The target was an Archease domain-containing protein from Thermosipho.

Target sequence: MYREIDHTADIAFEIVNDTFLGLLEDILKIIHDTYKVENINCNIAKVQEYDIKENEDGVFDIVNDWIAAIELGYFPVKIEKDKKYKTTFCSYSKIEGETFKALTYHNLKIEKKANKLSIKVVFDI

Starting antibody Fv, with its heavy chain (HC) and light chain (LC) each numbered sequentially: VH: QVQLVQSGAEVKKPGASVKVSCKAFGMSNTSHLIHWVRQAPGQGLEWVGWINMNSGETNYAQKFQGRVTMTRDTSISTAYMELSRLRSDDTAVYYCARSFWQILVLYIWGQGTMVTVSS VL: DIQMTQSPSSVSASVGDRVTIACRASESIDDELNWYQQRPGKAPQLLIYAASNLLSGVPSRFSGSGSGTDFTLTINSLQPEDFATYYCQQSYTSSVTFGGGTKLEIK

Modelled complex:
Amino acid sequence: MYREIDHTADIAFEIVNDTFLGLLEDILKIIHDTYKVENINCNIAKVQEYDIKENEDGVFDIVNDWIAAIELGYFPVKIEKDKKYKTTFCSYSKIEGETFKALTYHNLKIEKKANKLSIKVVFDI
Amino acid sequence: QVQLVQSGAEVKKPGASVKVSCKAFGMSNTSHLIHWVRQAPGQGLEWVGWINMNSGETNYAQKFQGRVTMTRDTSISTAYMELSRLRSDDTAVYYCARSFWQILVLYIWGQGTMVTVSS
Amino acid sequence: DIQMTQSPSSVSASVGDRVTIACRASESIDDELNWYQQRPGKAPQLLIYAASNLLSGVPSRFSGSGSGTDFTLTINSLQPEDFATYYCQQSYTSSVTFGGGTKLEIK
Repeated sequence: MYREIDHTADIAFEIVNDTFLGLLEDILKIIHDTYKVENINCNIAKVQEYDIKENEDGVFDIVNDWIAAIELGYFPVKIEKDKKYKTTFCSYSKIEGETFKALTYHNLKIEKKANKLSIKVVFDI
Repeated sequence: QVQLVQSGAEVKKPGASVKVSCKAFGMSNTSHLIHWVRQAPGQGLEWVGWINMNSGETNYAQKFQGRVTMTRDTSISTAYMELSRLRSDDTAVYYCARSFWQILVLYIWGQGTMVTVSS
Repeated sequence: DIQMTQSPSSVSASVGDRVTIACRASESIDDELNWYQQRPGKAPQLLIYAASNLLSGVPSRFSGSGSGTDFTLTINSLQPEDFATYYCQQSYTSSVTFGGGTKLEIK
């Protein structure tokens, strides 16, 4: 016996890049292209630093940090690596597109082949 | 889902110290601030300070400078607050709460830890 | 430290009423003012950030306004579950501070 239940829909992406930073930059681009925020204002930018391992947990932590910050009025505009990973956030006025509730651990795995890194990311929406 | 779980209630004598813990669940990094906020019975919220879980840097309210020490153990995602030379007016519920490093909005709170100081 | 002054310290109102709670900062904090609800026996919960932005899931009967030094929280059409104490908090400086709280009693 089975029963249909209500649930949040999922959306998935596959990403390929040369570097771990590149994977994060592509995920940030997915968020920019999906949320379609307006009137980004960087006059007073906010910064978050991350001491992470370059693995699936690092991606999970950083990306869910981005999603949480957006709900607090700050949009991630840049991810960079110096000694640590650093996200720069700026304020914004409005979300015109779709939003994510979270990046899940579902099938979250980084694969390395032929000097390329790939990752599948699944968002709850 | 991120959740903060605090250690259990404490009863202390004046002059003793107390150490309260705040463990984070549902996250695997230490990139945020953990704030400590206390509330005496029937009173408002009073900020005690924060610790940067990444760097270990601390910032204490002036009232508590010299009596409070905040530490963390990143391997178990746990922050600690130790308050020394306790007196009866330190009786309060002590909350931990999480914010971003530069966005000091306390968006996740622990359940609170009652500390009673009585002779 | 920036001093945060809330008024009134308590208010009694009926279901369906509109209530306004004030918060004043001792110096300009731009819009970096947040509001929290604390129900009896519970931890505080964020309602409003950056003066006027409702956290997702907060009922639309809550609203915030103000900038600089003077801020308000307004609750339209009070419901029984709105019985709580409300706190403002500045996030403009690294040493955050809270207002003294406003206890809302529903008749």

All structures and outcomes described here were predicted by computation, and none was measured in an experiment.

## Mutant 1: HC 101 and 103

Changing HC Trp101 to Thr and HC Ile103 to Phe weakened predicted binding relative to the starting design. The tryptophan had lain against target strand residues Val47, Gln48 and Glu49. Threonine gave up that packing but added hydrogen bonds, while the phenylalanine touched target Lys46 and Tyr74 as isoleucine had. HC His32 also lost its hydrogen bond to target Asp65. Neither change could be blamed individually.

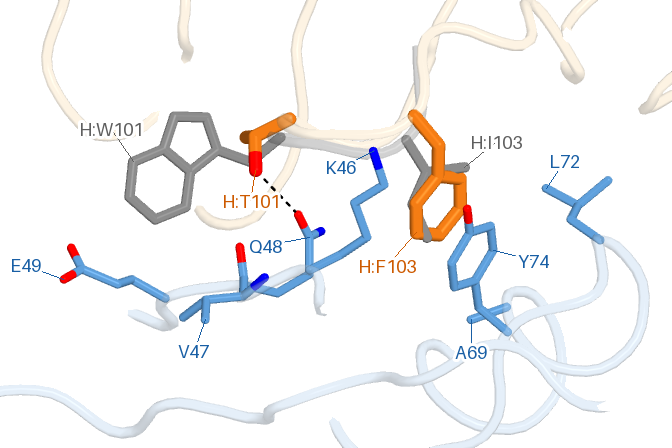
HC Trp101 to Thr and HC Ile103 to Phe near target Lys46, Val47, Gln48 and Tyr74, with old side chains gray, new ones orange and target residues blue. Here and below, any dashes link polar atoms that lie close in one sampled model; some don't hold up in repeat predictions, and the text doesn't count them.

## Mutant 2: HC 27 and 102

HC Met27 to Glu with HC Gln102 to Val came out behind in the prediction. Methionine had only grazed target Asp61, whereas glutamate brought a negative charge close to both Asp61 and Asp65, probably causing repulsion. Valine still packed against target Lys46 and Val47, but a backbone hydrogen bond to Lys46 replaced glutamine's bond to Val47. Either change could have contributed.

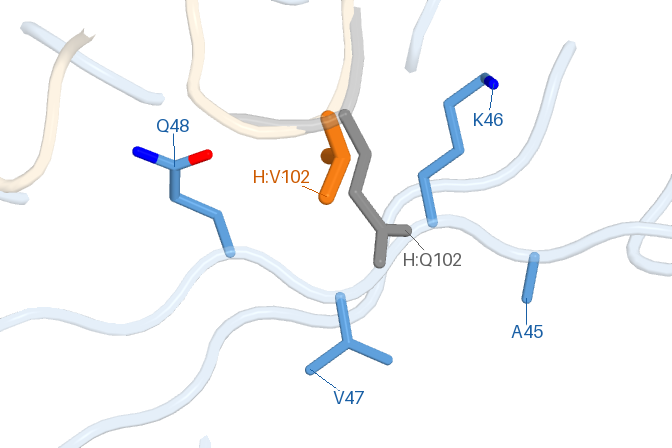
HC Gln102 to Val beside target Lys46, Val47 and Gln48.

## Mutant 3: HC 31 and 101

HC Ser31 to Ile with HC Trp101 to Thr left predicted binding about level, so the start remained the running best. Isoleucine reproduced serine's backbone hydrogen bond to target Gln48 and its contact with Tyr50, reaching nothing new. Threonine again traded packing for a bond to the target Val47 backbone. Elsewhere, HC Gln102 gained a backbone bond to target Lys46, while HC Asn29 lost some contact with target Asp61.

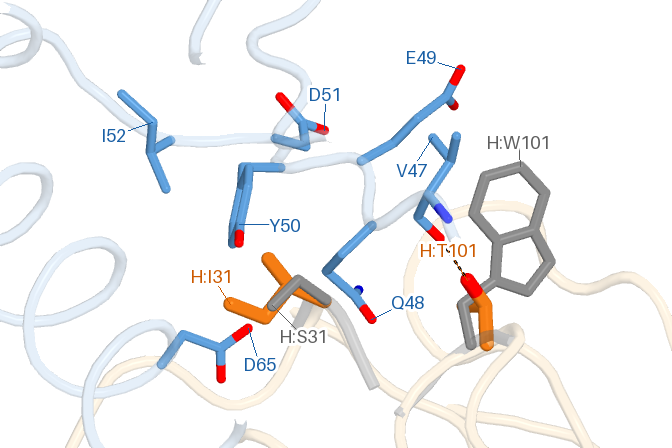
HC Ser31 to Ile and HC Trp101 to Thr along target Val47, Gln48, Glu49 and Tyr50.

## Mutant 4: HC 102

With HC Gln102 to Leu alone, predicted binding was far weaker. Glutamine had rested against target Lys46 and Val47 and hydrogen-bonded to the Val47 backbone. Leucine is similar in size but has no polar tip, which suggested that the amide mattered. The mutant could not be placed reliably on the target, so its contacts were unknown.

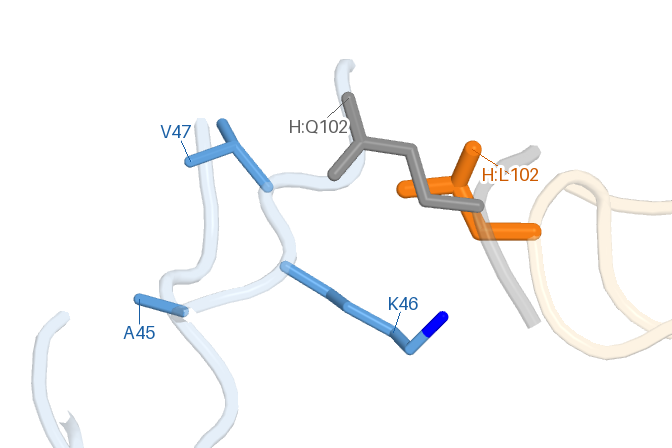
HC Gln102 to Leu beside target Ala45, Lys46 and Val47.

## Mutant 5: HC 100

HC Phe100 to Ile fell far behind in the prediction. The ring had bridged target Gln48 on the strand and Asp65, Ala68, Ala69 and Leu72 on the helix. No dependable complex emerged for the mutant, but a shorter, branched side chain plausibly could not fill that space.

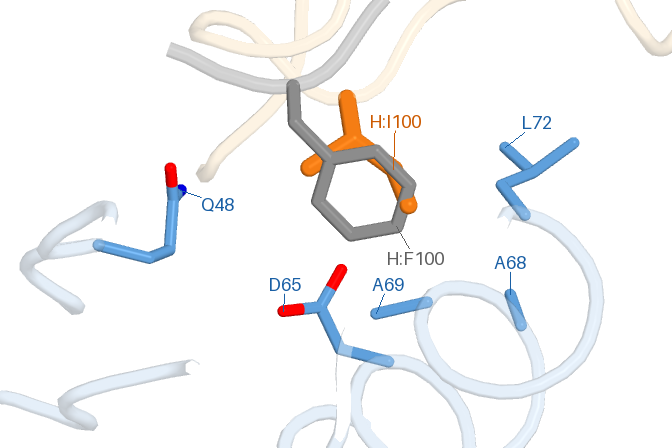
HC Phe100 to Ile among target Gln48, Asp65, Ala68, Ala69 and Leu72.

## Mutant 6: HC 31 and LC 49

Together, HC Ser31 to Trp and LC Tyr49 to Arg made predicted binding far stronger, and this mutant became the running best. Tryptophan kept serine's contacts, added packing against target Gln48, Ile52, Asp61 and Asp65, and hydrogen-bonded to Asp65. An indole offers both a broad face and a hydrogen-bond donor, which suits a partly hydrophobic, partly acidic patch.

Arginine, at a framework position, lost tyrosine's packing against target Glu71 and Gly73 but bonded to the backbone of Leu72 as well as Glu71. The tryptophan's wider reach made it the likelier source of the gain, although the two changes were not separated.

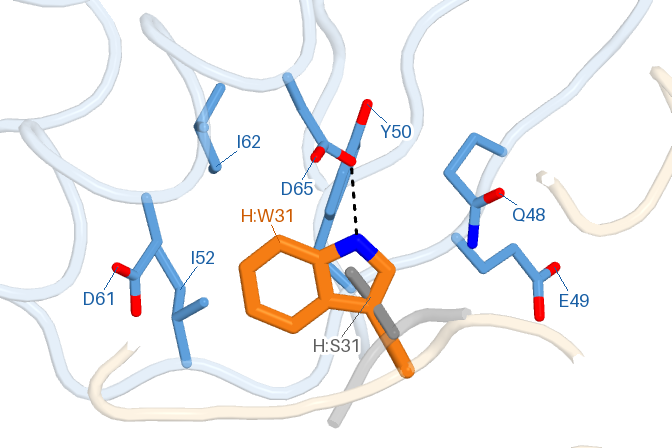
HC Ser31 to Trp among target Gln48, Tyr50, Ile52, Asp61 and Asp65.

## Mutant 7: HC 102 and LC 49

HC Gln102 to Gly with LC Arg49 to Lys came out far behind the new running best in the prediction. Glycine removed the side chain that had met target Lys46 and Val47, and may have loosened the loop. Lysine kept arginine's charge but lacked its forked hydrogen-bonding head for the target backbone at Glu71 and Leu72. Without a trustworthy pose, both explanations remained inferences.

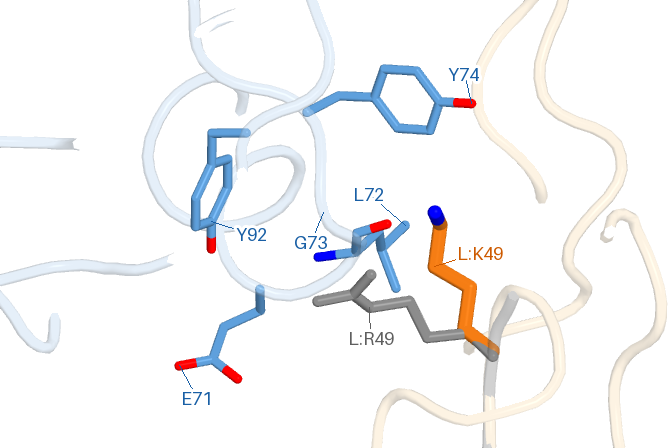
LC Arg49 to Lys, overlaid on the earlier design's pose, near target Glu71, Leu72 and Gly73.

## Mutant 8: HC 98 and 103

Predicted binding was much weaker after HC Arg98 to Leu and HC Ile103 to Thr. Arginine had formed a salt bridge with target Asp65, which leucine cannot do. Isoleucine had packed against target Lys46, Leu72 and Tyr74, and threonine offers less hydrophobic surface. Either loss might explain why the mutant found no clear placement.

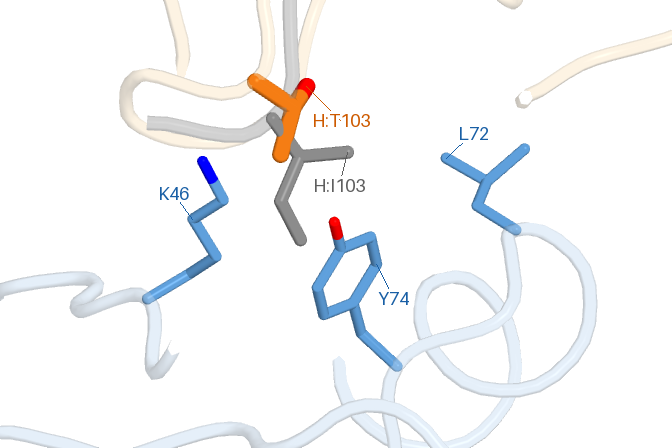
HC Ile103 to Thr, overlaid on the earlier design's pose, near target Lys46, Leu72 and Tyr74.

## Mutant 9: HC 29

HC Asn29 to Arg came out behind in the prediction. Arginine kept the backbone hydrogen bond to target Asp61 but lost asparagine's side-chain bond, and it lay against target Lys53, where like charges probably repelled. HC His32 and HC Trp101 also lost packing. A positive charge may look suited to an acidic patch, but a long side chain can reach a basic neighbour.

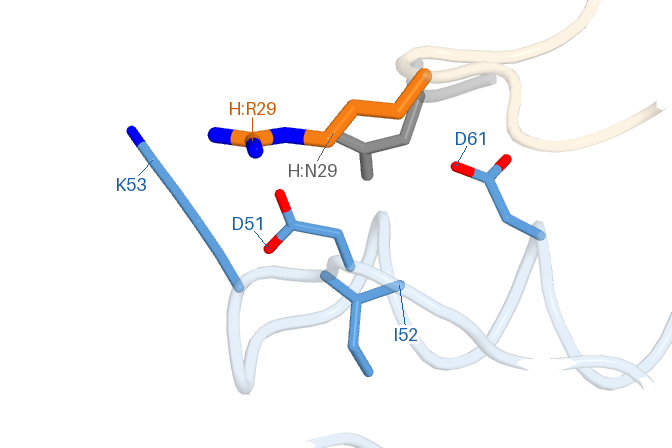
HC Asn29 to Arg near target Lys53 and Asp61.

## Mutant 10: HC 26 and 107

HC Gly26 to Ser with HC Tyr107 to Lys greatly weakened predicted binding and left the pose uncertain. Tyrosine had covered target Leu72, a hydrophobic contact for which charged lysine seemed a poor substitute. Glycine had only brushed target Phe60, though replacing it could have altered the loop's shape.

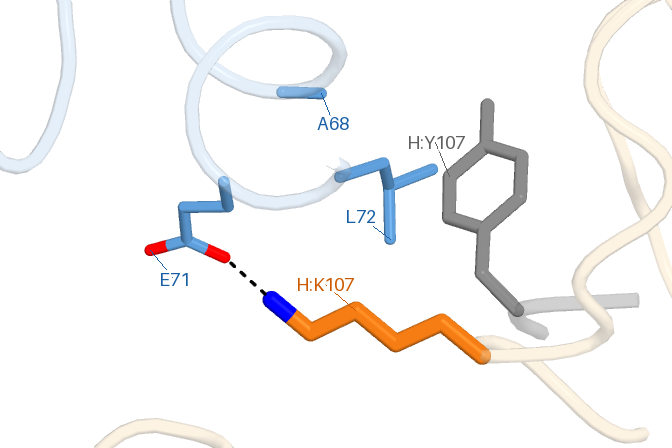
HC Tyr107 to Lys near target Ala68, Glu71 and Leu72.

## Mutant 11: HC 28 and 29

The pair HC Ser28 to Lys and HC Asn29 to Trp landed far behind in the prediction. Both original residues had hydrogen-bonded to target Asp61, and serine had also touched Asp57. Lysine scarcely reached Asp61 despite its opposite charge, and tryptophan found no consistent partner. This stretch appeared to suit small polar residues.

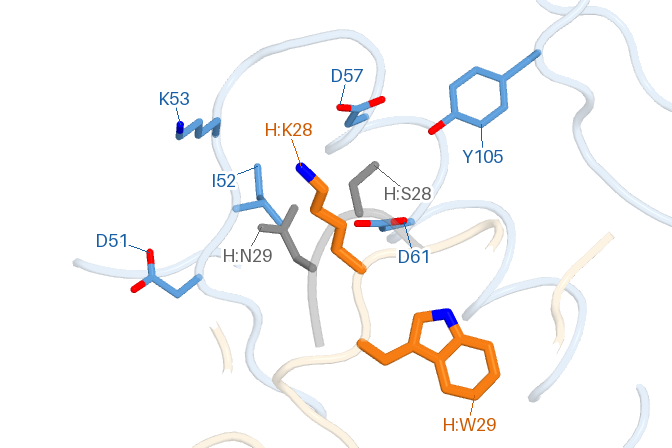
HC Ser28 to Lys and HC Asn29 to Trp near target Lys53, Asp57 and Asp61.

## Mutant 12: HC 100 and LC 49

Combining HC Phe100 to Ile with LC Arg49 to Lys gave far weaker predicted binding and no reliable complex. The ring spanning the target's strand and helix was gone again. Since that change had been damaging alone in mutant 5, it probably sufficed here, and little could be concluded about lysine.

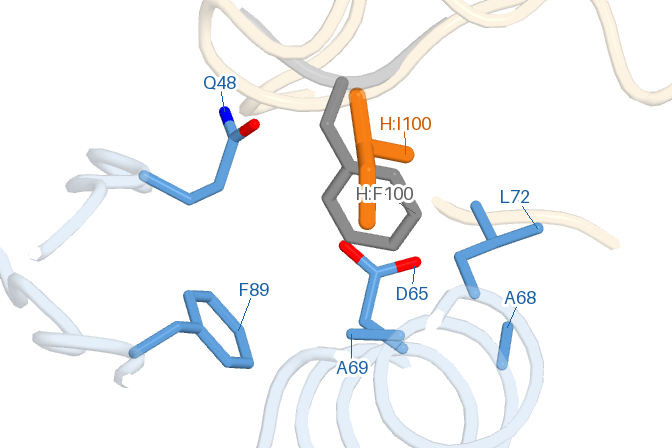
HC Phe100 to Ile, overlaid on the earlier design's pose, among target Gln48, Asp65, Ala69 and Leu72.

## Mutant 13: HC 101

On its own, HC Trp101 to Thr came out ahead in the prediction and was carried into the running best. Threonine surrendered the packing along target Val47, Gln48 and Glu49, kept the backbone bond to Gln48, and added a hydrogen bond to the Val47 backbone. A small hydroxyl-bearing side chain seemed to suit this accessible strand. In mutants 1 and 3, the accompanying changes may have masked the benefit, or it may have depended on those from mutant 6.

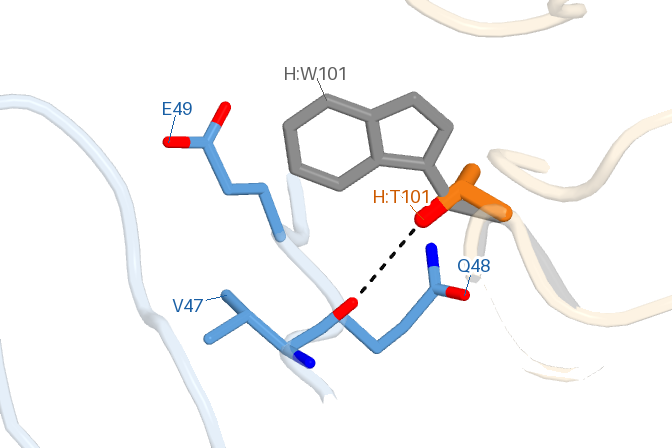
HC Trp101 to Thr beside target Val47, Gln48 and Glu49.

## Mutant 14: HC 29 and 103

Predicted binding became far weaker with HC Asn29 to Tyr and HC Ile103 to Arg, and the placement was unresolved. Tyrosine put bulk where asparagine had bonded to target Asp61. Arginine replaced a hydrophobic partner of target Lys46, Leu72 and Tyr74 with a charge that Lys46 would be expected to repel.

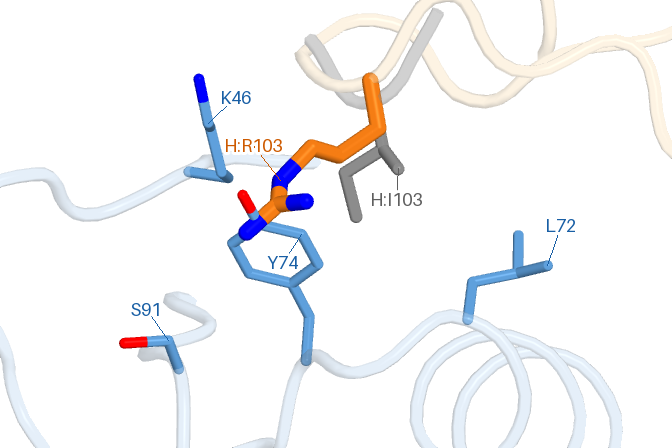
HC Ile103 to Arg, overlaid on the earlier design's pose, near target Lys46, Leu72 and Tyr74.

## Mutant 15: HC 100 and 103

HC Phe100 to Trp with HC Ile103 to Glu finished far behind in the prediction, without a credible pose. Tryptophan may have been too large for phenylalanine's space between the target's strand and helix. Glutamate could in principle have paired with target Lys46, but it was an unlikely replacement for isoleucine against Leu72 and Tyr74.

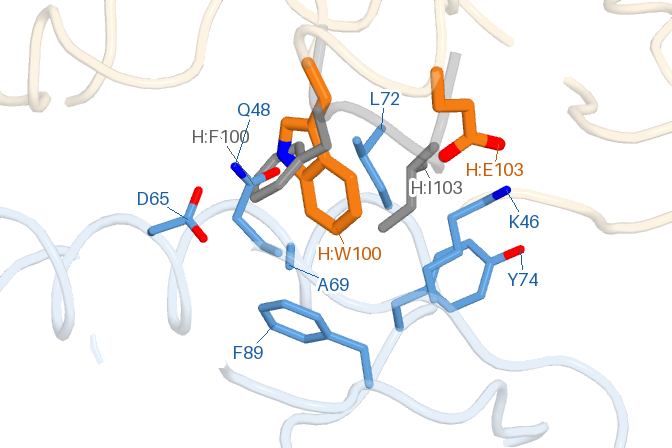
HC Phe100 to Trp and HC Ile103 to Glu among target Lys46, Gln48, Asp65, Leu72 and Tyr74.

## Mutant 16: LC 49 and 56

LC Arg49 to Thr with LC Ser56 to His strengthened predicted binding, and both changes were kept. Threonine still packed against target Leu72 and bonded to its backbone, but dropped arginine's contacts with Glu71 and Gly73. Histidine lost serine's hydrogen bond to target Glu71.

These local losses did not explain the gain. Shifts elsewhere may have helped: HC Asn29 gained a bond to target Asp61, HC Ile103 reached target Phe89, and HC Val105 met target Leu72, although other packing was lost.

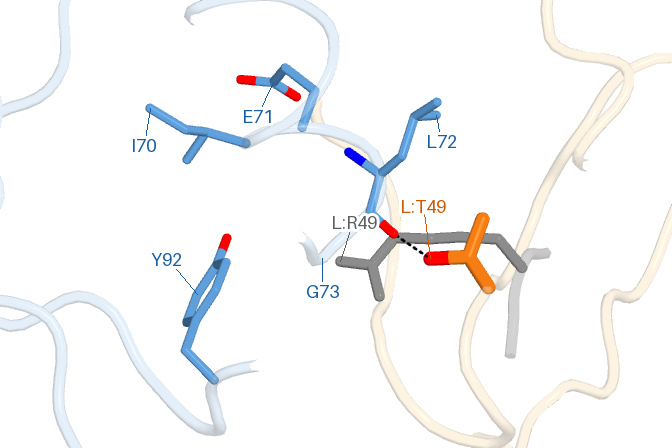
LC Arg49 to Thr near target Glu71, Leu72 and Gly73.

## The overall best

Mutant 16 was the overall best, with far stronger predicted binding than the start and a confidently modelled interface. Its net changes were HC Ser31 to Trp, HC Trp101 to Thr, LC Tyr49 to Thr and LC Ser56 to His.

Final sequence: VH: QVQLVQSGAEVKKPGASVKVSCKAFGMSNTWHLIHWVRQAPGQGLEWVGWINMNSGETNYAQKFQGRVTMTRDTSISTAYMELSRLRSDDTAVYYCARSFTQILVLYIWGQGTMVTVSS VL: DIQMTQSPSSVSASVGDRVTIACRASESIDDELNWYQQRPGKAPQLLITAASNLLHGVPSRFSGSGSGTDFTLTINSLQPEDFATYYCQQSYTSSVTFGGGTKLEIK

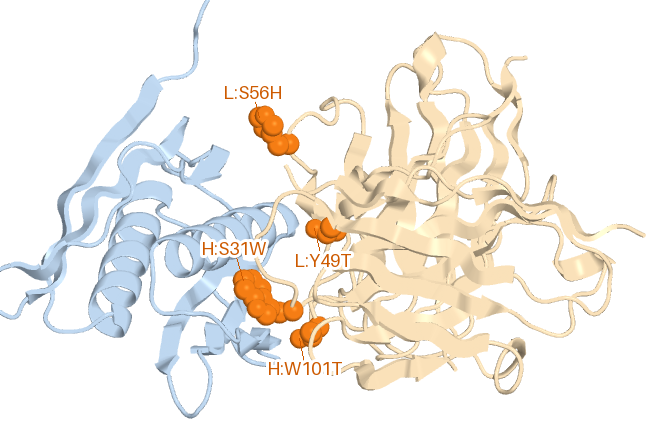
The whole final complex, with the target pale blue, the binder pale orange and side chains that differ from the start as orange spheres.

## What the predictions favored

The predictions favored an interface carried mainly by two heavy-chain loops. In CDR-H3, they preferred phenylalanine at HC 100 between the target's strand and helix, threonine at HC 101 and glutamine at HC 102 for hydrogen bonds to the strand, and hydrophobic isoleucine at HC 103. In CDR-H1, they preferred tryptophan at HC 31 against target Tyr50 and Ile52, with small polar residues at HC 28 and 29 beside target Asp61.

Around this core, the best design kept salt bridges from HC Arg98 to target Asp65 and from LC Glu32 to target Lys46. It also covered target Leu72 with HC Val105, HC Tyr107 and LC Thr49.

Single changes argued against isoleucine at HC 100, leucine at HC 102 and arginine at HC 29. Less certainly, because they came in pairs, the other changes argued against a negative charge at HC 27, bulk at HC 28 and 29, polar or charged residues at HC 103, a larger ring at HC 100, and giving up HC Arg98 or HC Tyr107.